# Shaping a nanobody against a YokE-like PH domain

The target is a YokE-like PH domain-containing protein from Actinomycetes, possibly a single domain of it.

Target sequence: MGVPGIPPYEVFATDTTLLCFDGRVLEVFGFNDTHRYHVRQEPRLEFDSGRRPRMSIVTGRDYRHTFSYDPHRLDGLRALADLLARSRPEPPSL

Starting nanobody: EVQLVESGGGVVQPGGSLRLSCAASGFTSNTPYDYWYRQAAGIERELIASIIFGDRTRYVDSVKGRFTISRDNSENTMYLQMNSLRAEDTGLYYCAKLDPSSSDGVVTRYTMKYWGQGTLVTVSS

Here is the predicted structure of the unmutated complex.
């Protein structure tokens, strides 16, 4: 496990995909695109380690953004998943 | 030979400004993952700002709104504009570059492939 952090935290999924979290915004830099998620969208990470390892950013009801990850980087990616879960805003009061 | 050279450090009063430069030479390919770190006496180097792909910037909370990182790709030079300087900003400032093919994925001060020698910034009256 790398140094699990408090933000800022940066980890590569592959050589061309970088995930960055500053405590408020998760940014995913792909080869030629960028996706941003504010903590209020409650982004979470899901991993599929089948024949072709894939991971997804999941928000809301149906949003999913899926891309490859290198298995040897999984520990650092799971640390980011945990950090995002701990950074989730409290639900609004009823 | 790959080299990173910082410049622009100096002595400045609180509230003042400095602009640091990091000139890169000897790279055979573009490595668009550029970082500024600083090191106060007795502490480990800390990340303060990054710029990736020449335009995607990040800052730690303690410098947000005061520091601006930028890059001039035609000169292969990165800059750090530091405004509203405080005594706590005193330290050695290092530029660093990451080569993602040589890392285990997590970006820390220990995974940087290239470092400059540092330039000293002193904020005092």
């Amino acid at each position: 496990m790398g140094v699990p952090g408090i933000p800022p935290y940066e980890v590569f999924a592959t050589d061309t995909t970088l995930l960055c979290f500053d405590g408020r915004v998760l940014e995913v830099f792909g080869f030629n695109d960028t996706h941003r998620y504010h903590v209020r969208q409650e982004p979470r990470l899901e991993f599929d380690s089948g024949r072709r390892p894939r991971m997804s950013i999941v928000t809301g009801r149906d949003y999913r953004h899926t891309f490859s990850y290198d298995p040897h980087r999984l520990d650092g990616l799971r640390a980011l998943a945990d950090l995002l879960a701990r950074s989730r805003p409290e639900p609004p009061s009823l | 030979e790959v080299q990173l050279v910082e410049s622009g450090g100096g002595v400045v009063q609180p509230g003042g400004s400095l602009r640091l430069s990091c000139a890169a030479s000897g790279f055979t390919s573009n490595t668009p993952y550029d970082y500024w770190y600083r090191q106060a006496a007795g502490i480990e180097r800390e990340l303060i700002a990054s710029i990736i792909f020449g335009d995607r910037t990040r800052y730690v909370d303690s410098v947000k709104g005061r520091f601006t990182i930028s890059r001039d790709n035609s000169e292969n030079t990165m800059y750090l504009q530091m405004n509203s300087l405080r005594a706590e900003d005193t330290g050695l400032y290092y530029c660093a570059k990451l080569d993602p093919s040589s890392s285990d994925g997590v970006v820390t001060r220990y995974t940087m492939k290239y470092w400059g020698q540092g330039t000293l910034v002193t904020v005092s009256s």

The site centers on target strands carrying hydrophobic F12, L18 and F29 alongside acidic E10 and E27. The nanobody meets target F12 with CDR1 and CDR3, and L18 and F29 with CDR2. Binder G105 and V107 also form backbone-to-backbone hydrogen bonds with target F12 and E10, respectively.

All structures and changes in binding described here are predicted, not measured. Numbering is sequential along each chain and follows no antibody scheme. Each mutant is made from, and compared with, the current lead, initially the starting nanobody.

## 1. Y33F

Binder Y33, in CDR1, rests against target F12, and the replacement removes its hydroxyl. Predicted binding is essentially unchanged, so tyrosine stays.

F33 keeps the contact, although binder Y35 loses its hydrogen bond to target E10. The hydroxyl appears dispensable in this background.

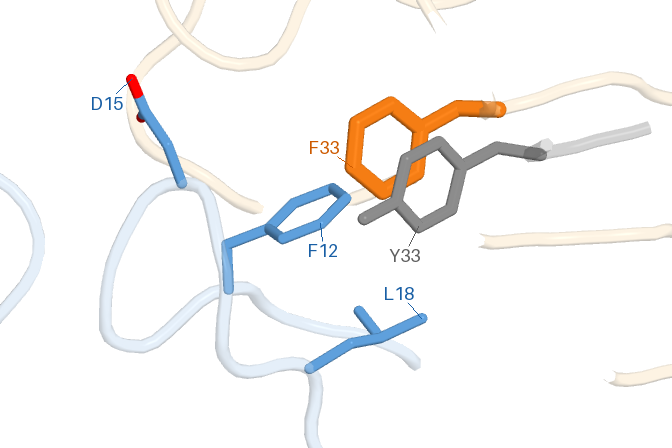
Y33F near target F12, D15 and L18, with the old side chain gray, the new one orange and target residues blue. Each close-up shows one of several predicted models, with close polar atoms joined by dashes; the discussion ignores those that don't recur across predictions.

## 2. R56H

In CDR2, R56 lies against target F29 and hydrogen bonds to target T34. The replacement is computed to be about neutral and is not adopted.

Histidine preserves both interactions and also packs against T34, which may explain how it stands in for arginine.

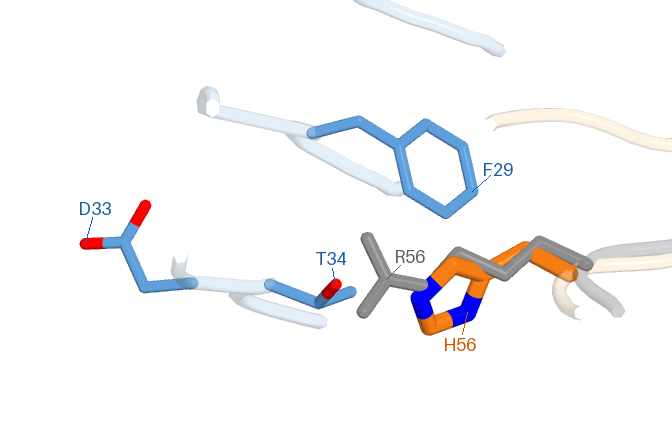
R56H beside target F29, D33 and T34.

## 3. Y35R and F53Y

Y35 in CDR1 hydrogen bonds to target E10, while F53 in CDR2 contacts target F29. The pair is predicted to improve binding, and this mutant becomes the current lead.

R35 forms a salt bridge with E10, and Y53 shifts to target loop residues T16 and F31. Charge pairing and loop packing could both help, but their contributions are not separated.

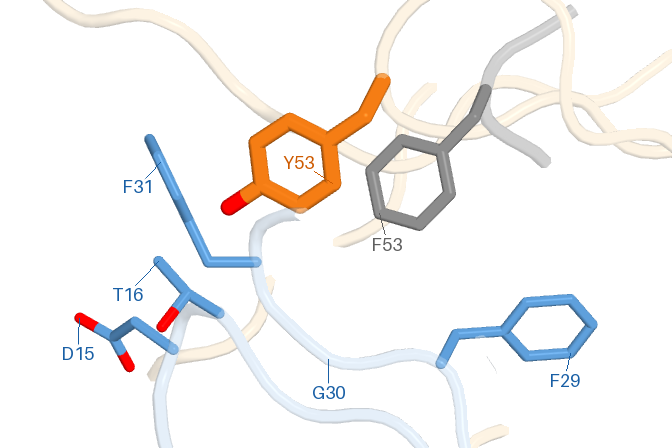
F53Y among target T16, F29 and F31.

## 4. T108V

T108 in CDR3 contacts target G2, and valine exchanges its hydroxyl for a methyl group. Predicted affinity decreases sharply, so threonine is retained.

The mutant cannot be placed reliably on the target. The original contact does not explain so large an effect.

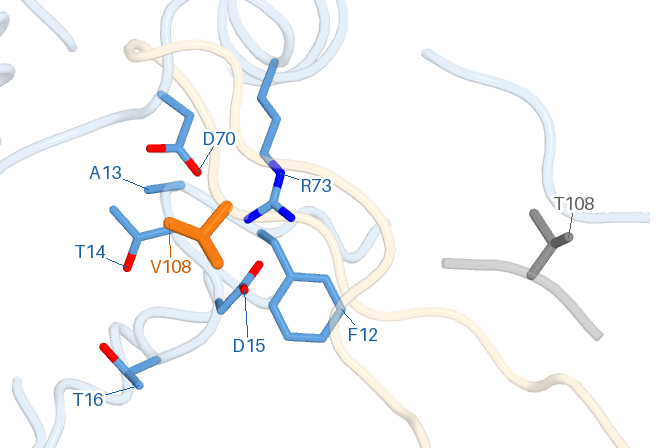
T108V laid onto the earlier design's pose, near target F12, D15 and R73.

## 5. R58N and V106L

R58 in CDR2 forms salt bridges with target E10 and E27 and packs against target C20 and F29. V106 in CDR3 contacts target Y9. This mutant is far inferior by the score, and the current lead stands.

No dependable complex emerges. Asparagine lacks arginine's charge and reach, a plausible cost beside acidic residues, though the larger leucine may contribute.

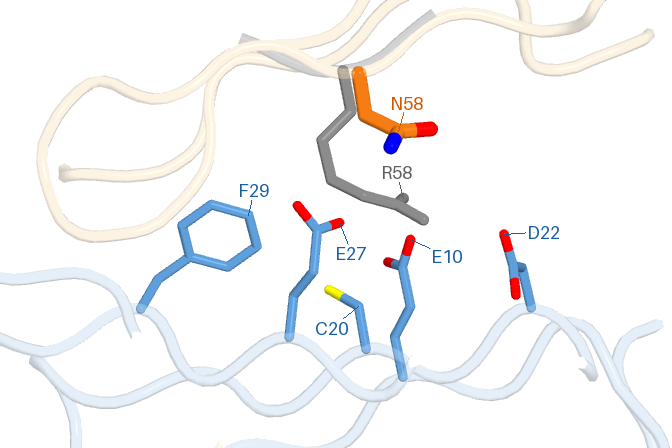
R58N overlaid on the earlier design's pose, with target E10, C20, E27 and F29.

## 6. P100W and V106M

Within CDR3, P100 packs against target F12 and D15, and its backbone hydrogen bonds to target R73. V106 rests on target Y9. Predicted binding is much weaker, and neither replacement is kept.

The nanobody sits differently, with W100 finding no lasting partner and M106 meeting target Q41. Exchanging a compact, rigid proline for tryptophan may disrupt the loop's fit, but methionine could also be responsible.

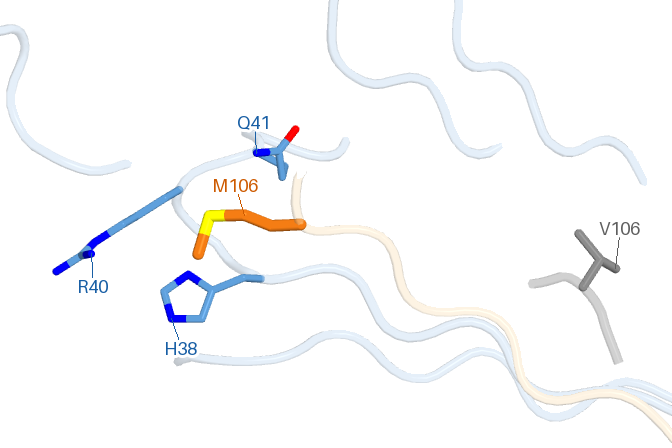
V106M near target H38, R40 and Q41, with the old binder laid onto the new pose.

## 7. R58K and V106K

Lysine replaces both R58, the partner of target E10 and E27, and V106, the neighbor of target Y9. The combination is computed to be highly unfavorable and is discarded.

The binding orientation is now uncertain. Keeping a positive charge at binder position 58 is insufficient here: arginine's shape may matter, a charge at 106 may be poorly tolerated, or both.

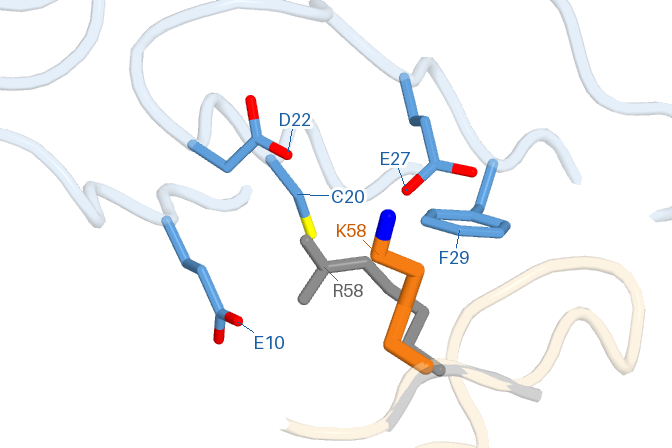
R58K superimposed on the earlier design's pose, beside target E10, E27 and F29.

## 8. Y33N

In the current lead, Y33 lies against target F12 and L18. The replacement is predicted to impair binding, so Y33 remains.

N33 only grazes L18, while binder P32 comes into contact with F12. Since phenylalanine is tolerated in mutant 1, the aromatic ring probably supplies hydrophobic coverage that a small amide cannot.

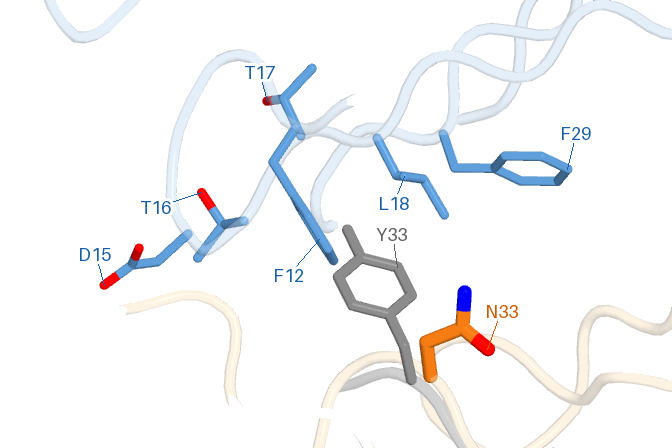
Y33N with target F12, L18 and F29.

## 9. Y53W and R109K

Y53 contacts target T16 and F31, whereas R109 in CDR3 only brushes target M1. Predicted affinity increases, and both replacements enter the current lead.

W53 spreads across target F12, T16, T17, L18 and F31 and hydrogen bonds to the backbone of target G30. K109 has no persistent target contact. The broad indole, with its NH donor, is the likelier source of the gain, although it is not tested alone.

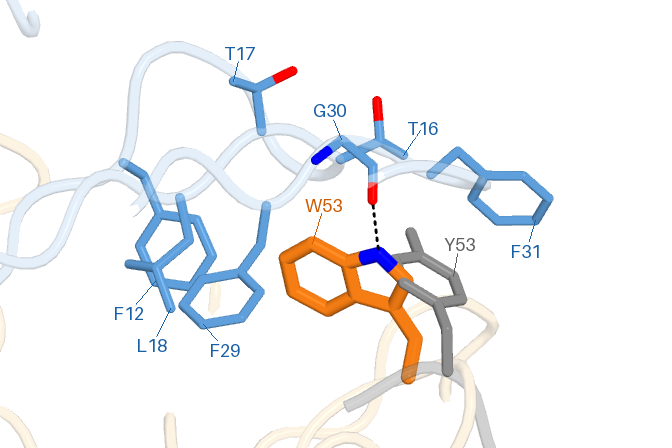
Y53W amid target F12, T16, L18, G30 and F31.

## 10. W53R

Arginine replaces the tryptophan that spans target F12, L18 and the neighboring loops. Predicted binding is far weaker, and W53 stays.

R53 packs only against target F31, and binder R56 loses its hydrogen bond to target T34. A flexible, charged side chain seems ill suited to this largely hydrophobic patch.

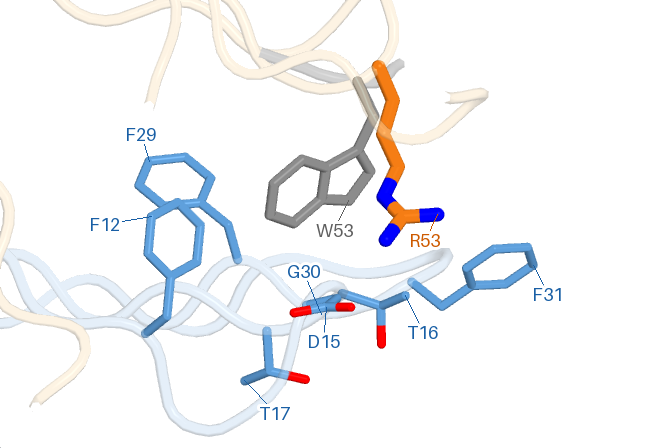
W53R near target F12, T16, G30 and F31.

## 11. R58D and S103M

R58 now pairs with target E10 and contacts target C20 and F29. S103 in CDR3 lightly touches target H72. These replacements are predicted to impair binding severely and are dropped.

No trustworthy pose is found. Aspartate would put a negative charge near target E10 and E27, making repulsion a reasonable explanation, though an effect of methionine cannot be excluded.

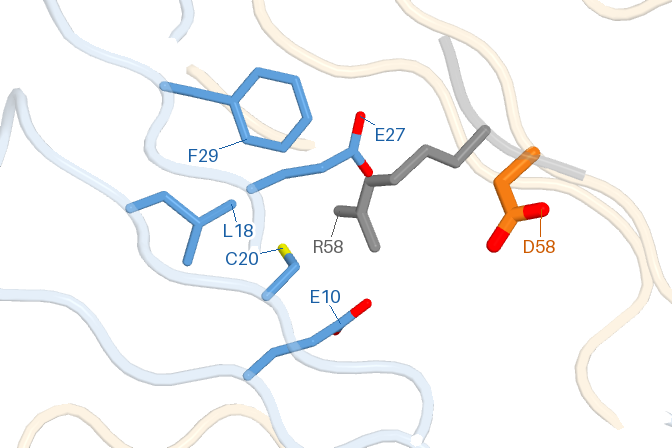
R58D with target E10, C20, E27 and F29.

## 12. W53M and R58Q

Both positions lie in CDR2, where W53 covers the patch around target L18 and F31, and R58 pairs with target E10. The mutant is markedly inferior by the score, leaving the current lead unchanged.

M53 packs against just target T16. Q58 hydrogen bonds to target E27 and contacts target F29, but cannot form a salt bridge. Binder R56 also loses its hydrogen bonds to the target backbone at G30 and F31. Reduced packing and lost polar interactions may both matter.

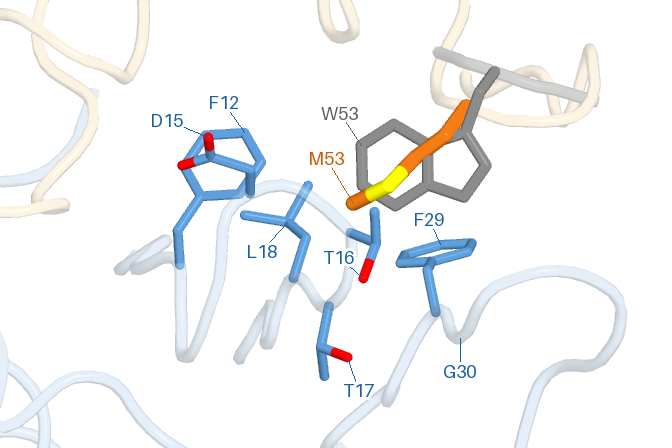
W53M beside target F12, T16, L18 and G30.

## 13. W53R and V106T

W53 again gives way to arginine at the hydrophobic patch, while V106, now against target Y9 and V11, becomes polar threonine. Predicted affinity decreases steeply, and neither change is carried forward.

The complex is too uncertain to interpret. W53R alone is very unfavorable by prediction in mutant 10, so this result says little about threonine.

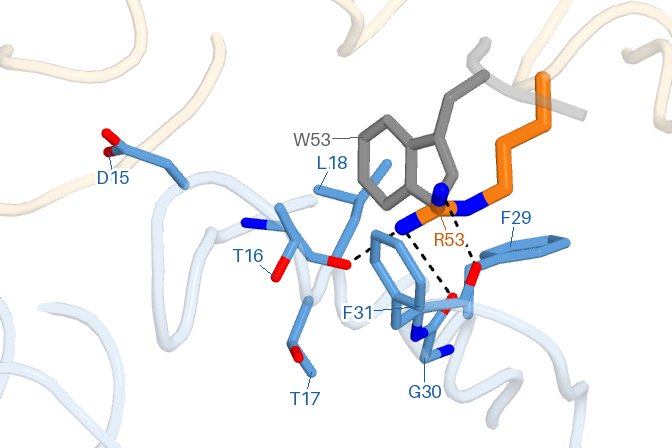
W53R among target T16, L18, F29 and F31.

## 14. R56K

R56 packs against target F29 and hydrogen bonds to target T34 and the target backbone at G30, F31 and D33. The replacement is computed to be unfavorable, so arginine is kept.

Lysine retains the packing but none of those hydrogen bonds. Histidine keeps the T34 bond in mutant 2 and is tolerated, suggesting that hydrogen-bond geometry matters more here than charge.

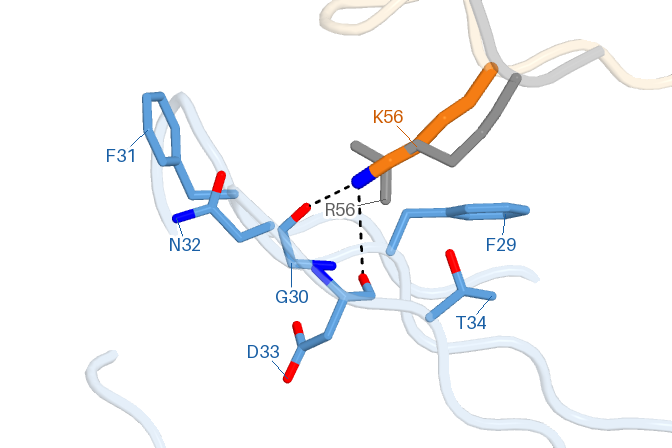
R56K alongside target F29 through T34.

## 15. R35Y and D104S

R35, salt-bridged to target E10, returns to tyrosine. D104 in CDR3, which skims target V11, H72, R73 and G76, becomes serine. Predicted binding is weaker, and the current lead holds.

Y35 scarcely reaches E10, and S104 has only glancing contact with H72 and R73. Binder Y33 gains a hydrogen bond to the target D15 backbone but loses its bond to E10 and its packing against target L18. The missing salt bridge is a likely cause, although removing a negative charge near R73 could add to it.

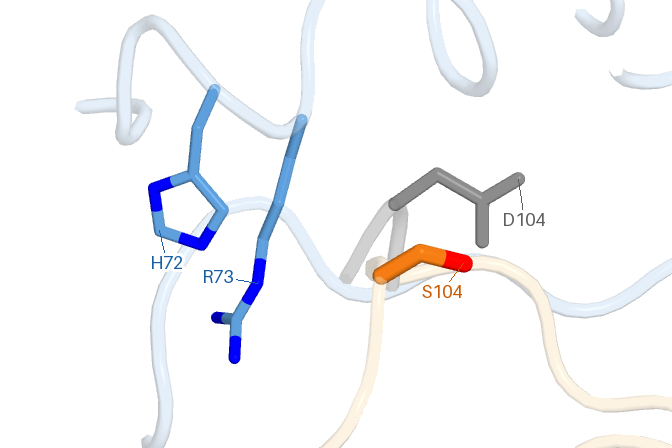
D104S next to target H72 and R73.

## 16. R35N and D104G

Here the partner of target E10, R35, becomes asparagine, and D104, at the edge of target H72 and R73, becomes glycine. The pair is predicted to impair binding greatly and is set aside.

N35 makes no sustained target contact, G104 remains peripheral, and binder W53 loses contact with target L18. Asparagine is probably too short to reach E10, while glycine may loosen CDR3.

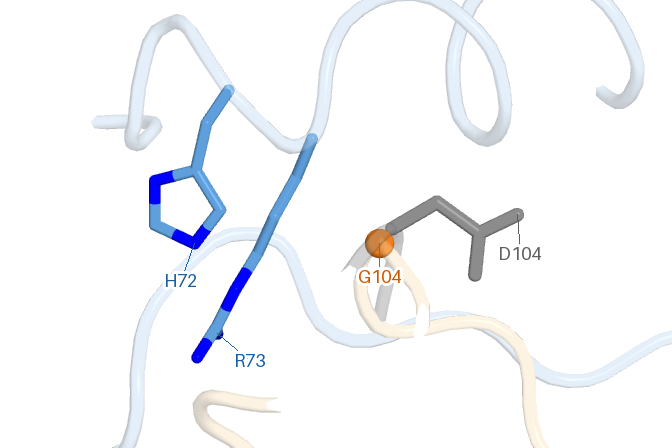
D104G with target H72 and R73.

## 17. L98F

L98 in CDR3 sits against target F12. The mutant is superior by the score and becomes the current lead.

F98 contacts the same residue, perhaps benefiting from ring-to-ring packing. Elsewhere, binder N30 and Y33 gain packing against target F31 and E10, respectively. Binder R56 loses its bond to the F31 backbone, and binder R58 loses its E10 salt bridge and its contact with target C20. With such mixed changes, the contacts only partly explain the gain.

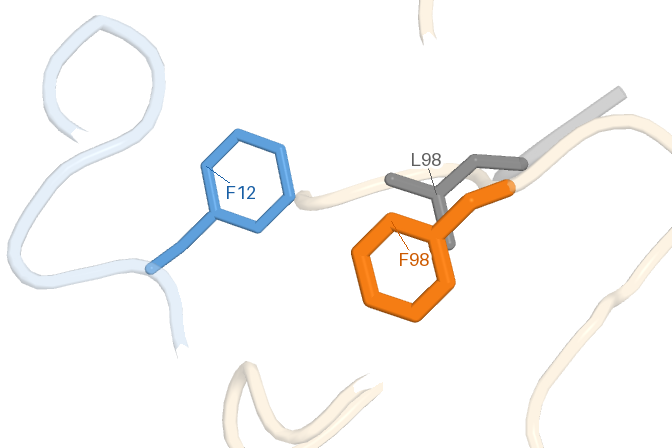
L98F beside target F12.

## 18. S101H and G105W

In CDR3, S101 just reaches target D15 and R73, while G105 pairs its backbone with that of target F12. Predicted affinity decreases, and neither replacement is adopted.

H101 packs against D15, and W105 keeps the backbone bond while contacting target H72 and R73. These added contacts do not explain the decline. Loop strain or burial of polar groups might outweigh them.

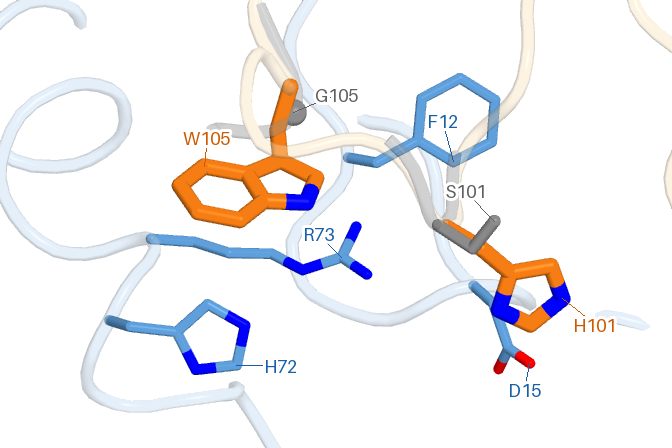
G105W and S101H with target F12, D15, H72 and R73.

## The resulting design and what the target wants

The best design overall is mutant 17, carrying Y35R, F53W, L98F and R109K relative to the start. Its predicted binding is far stronger than the starting nanobody's, and its interface is modelled with confidence.

Final sequence: EVQLVESGGGVVQPGGSLRLSCAASGFTSNTPYDRWYRQAAGIERELIASIIWGDRTRYVDSVKGRFTISRDNSENTMYLQMNSLRAEDTGLYYCAKFDPSSSDGVVTKYTMKYWGQGTLVTVSS

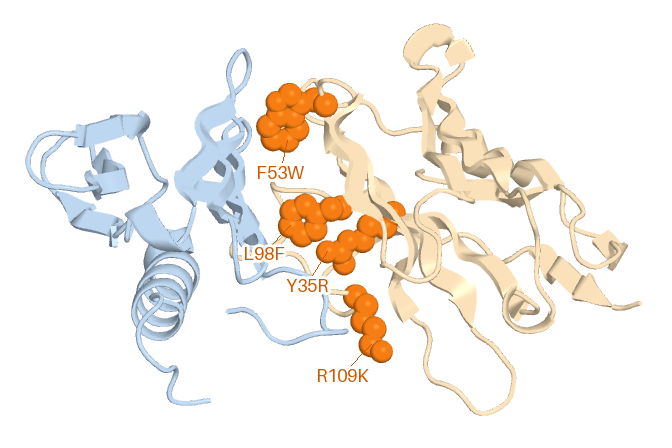
The whole final complex, with the target pale blue, the binder pale orange and side chains that differ from the start as orange spheres.

The predictions favor aromatic coverage of the target's hydrophobic center. That means a ring at binder position 33 over target F12 and L18, phenylalanine at 98 against F12, and tryptophan at 53 reaching from this patch to the target loop at G30 and F31.

Around that center, they favor arginines at binder positions 35 and 58, finally paired with target E10 and E27, although these positions are only changed alongside others. Binder position 56 appears to need a hydrogen bond to target T34. In CDR3, the favored design keeps P100, T108 and the G105 to V107 stretch that pairs with the target strand.

The predictions argue against asparagine at binder position 33, arginine at 53, lysine at 56 and valine at 108. With less certainty, because the evidence comes from paired replacements, they also discourage removing the arginines that face the target's glutamates or adding bulk at 100, 101, 105 and 106.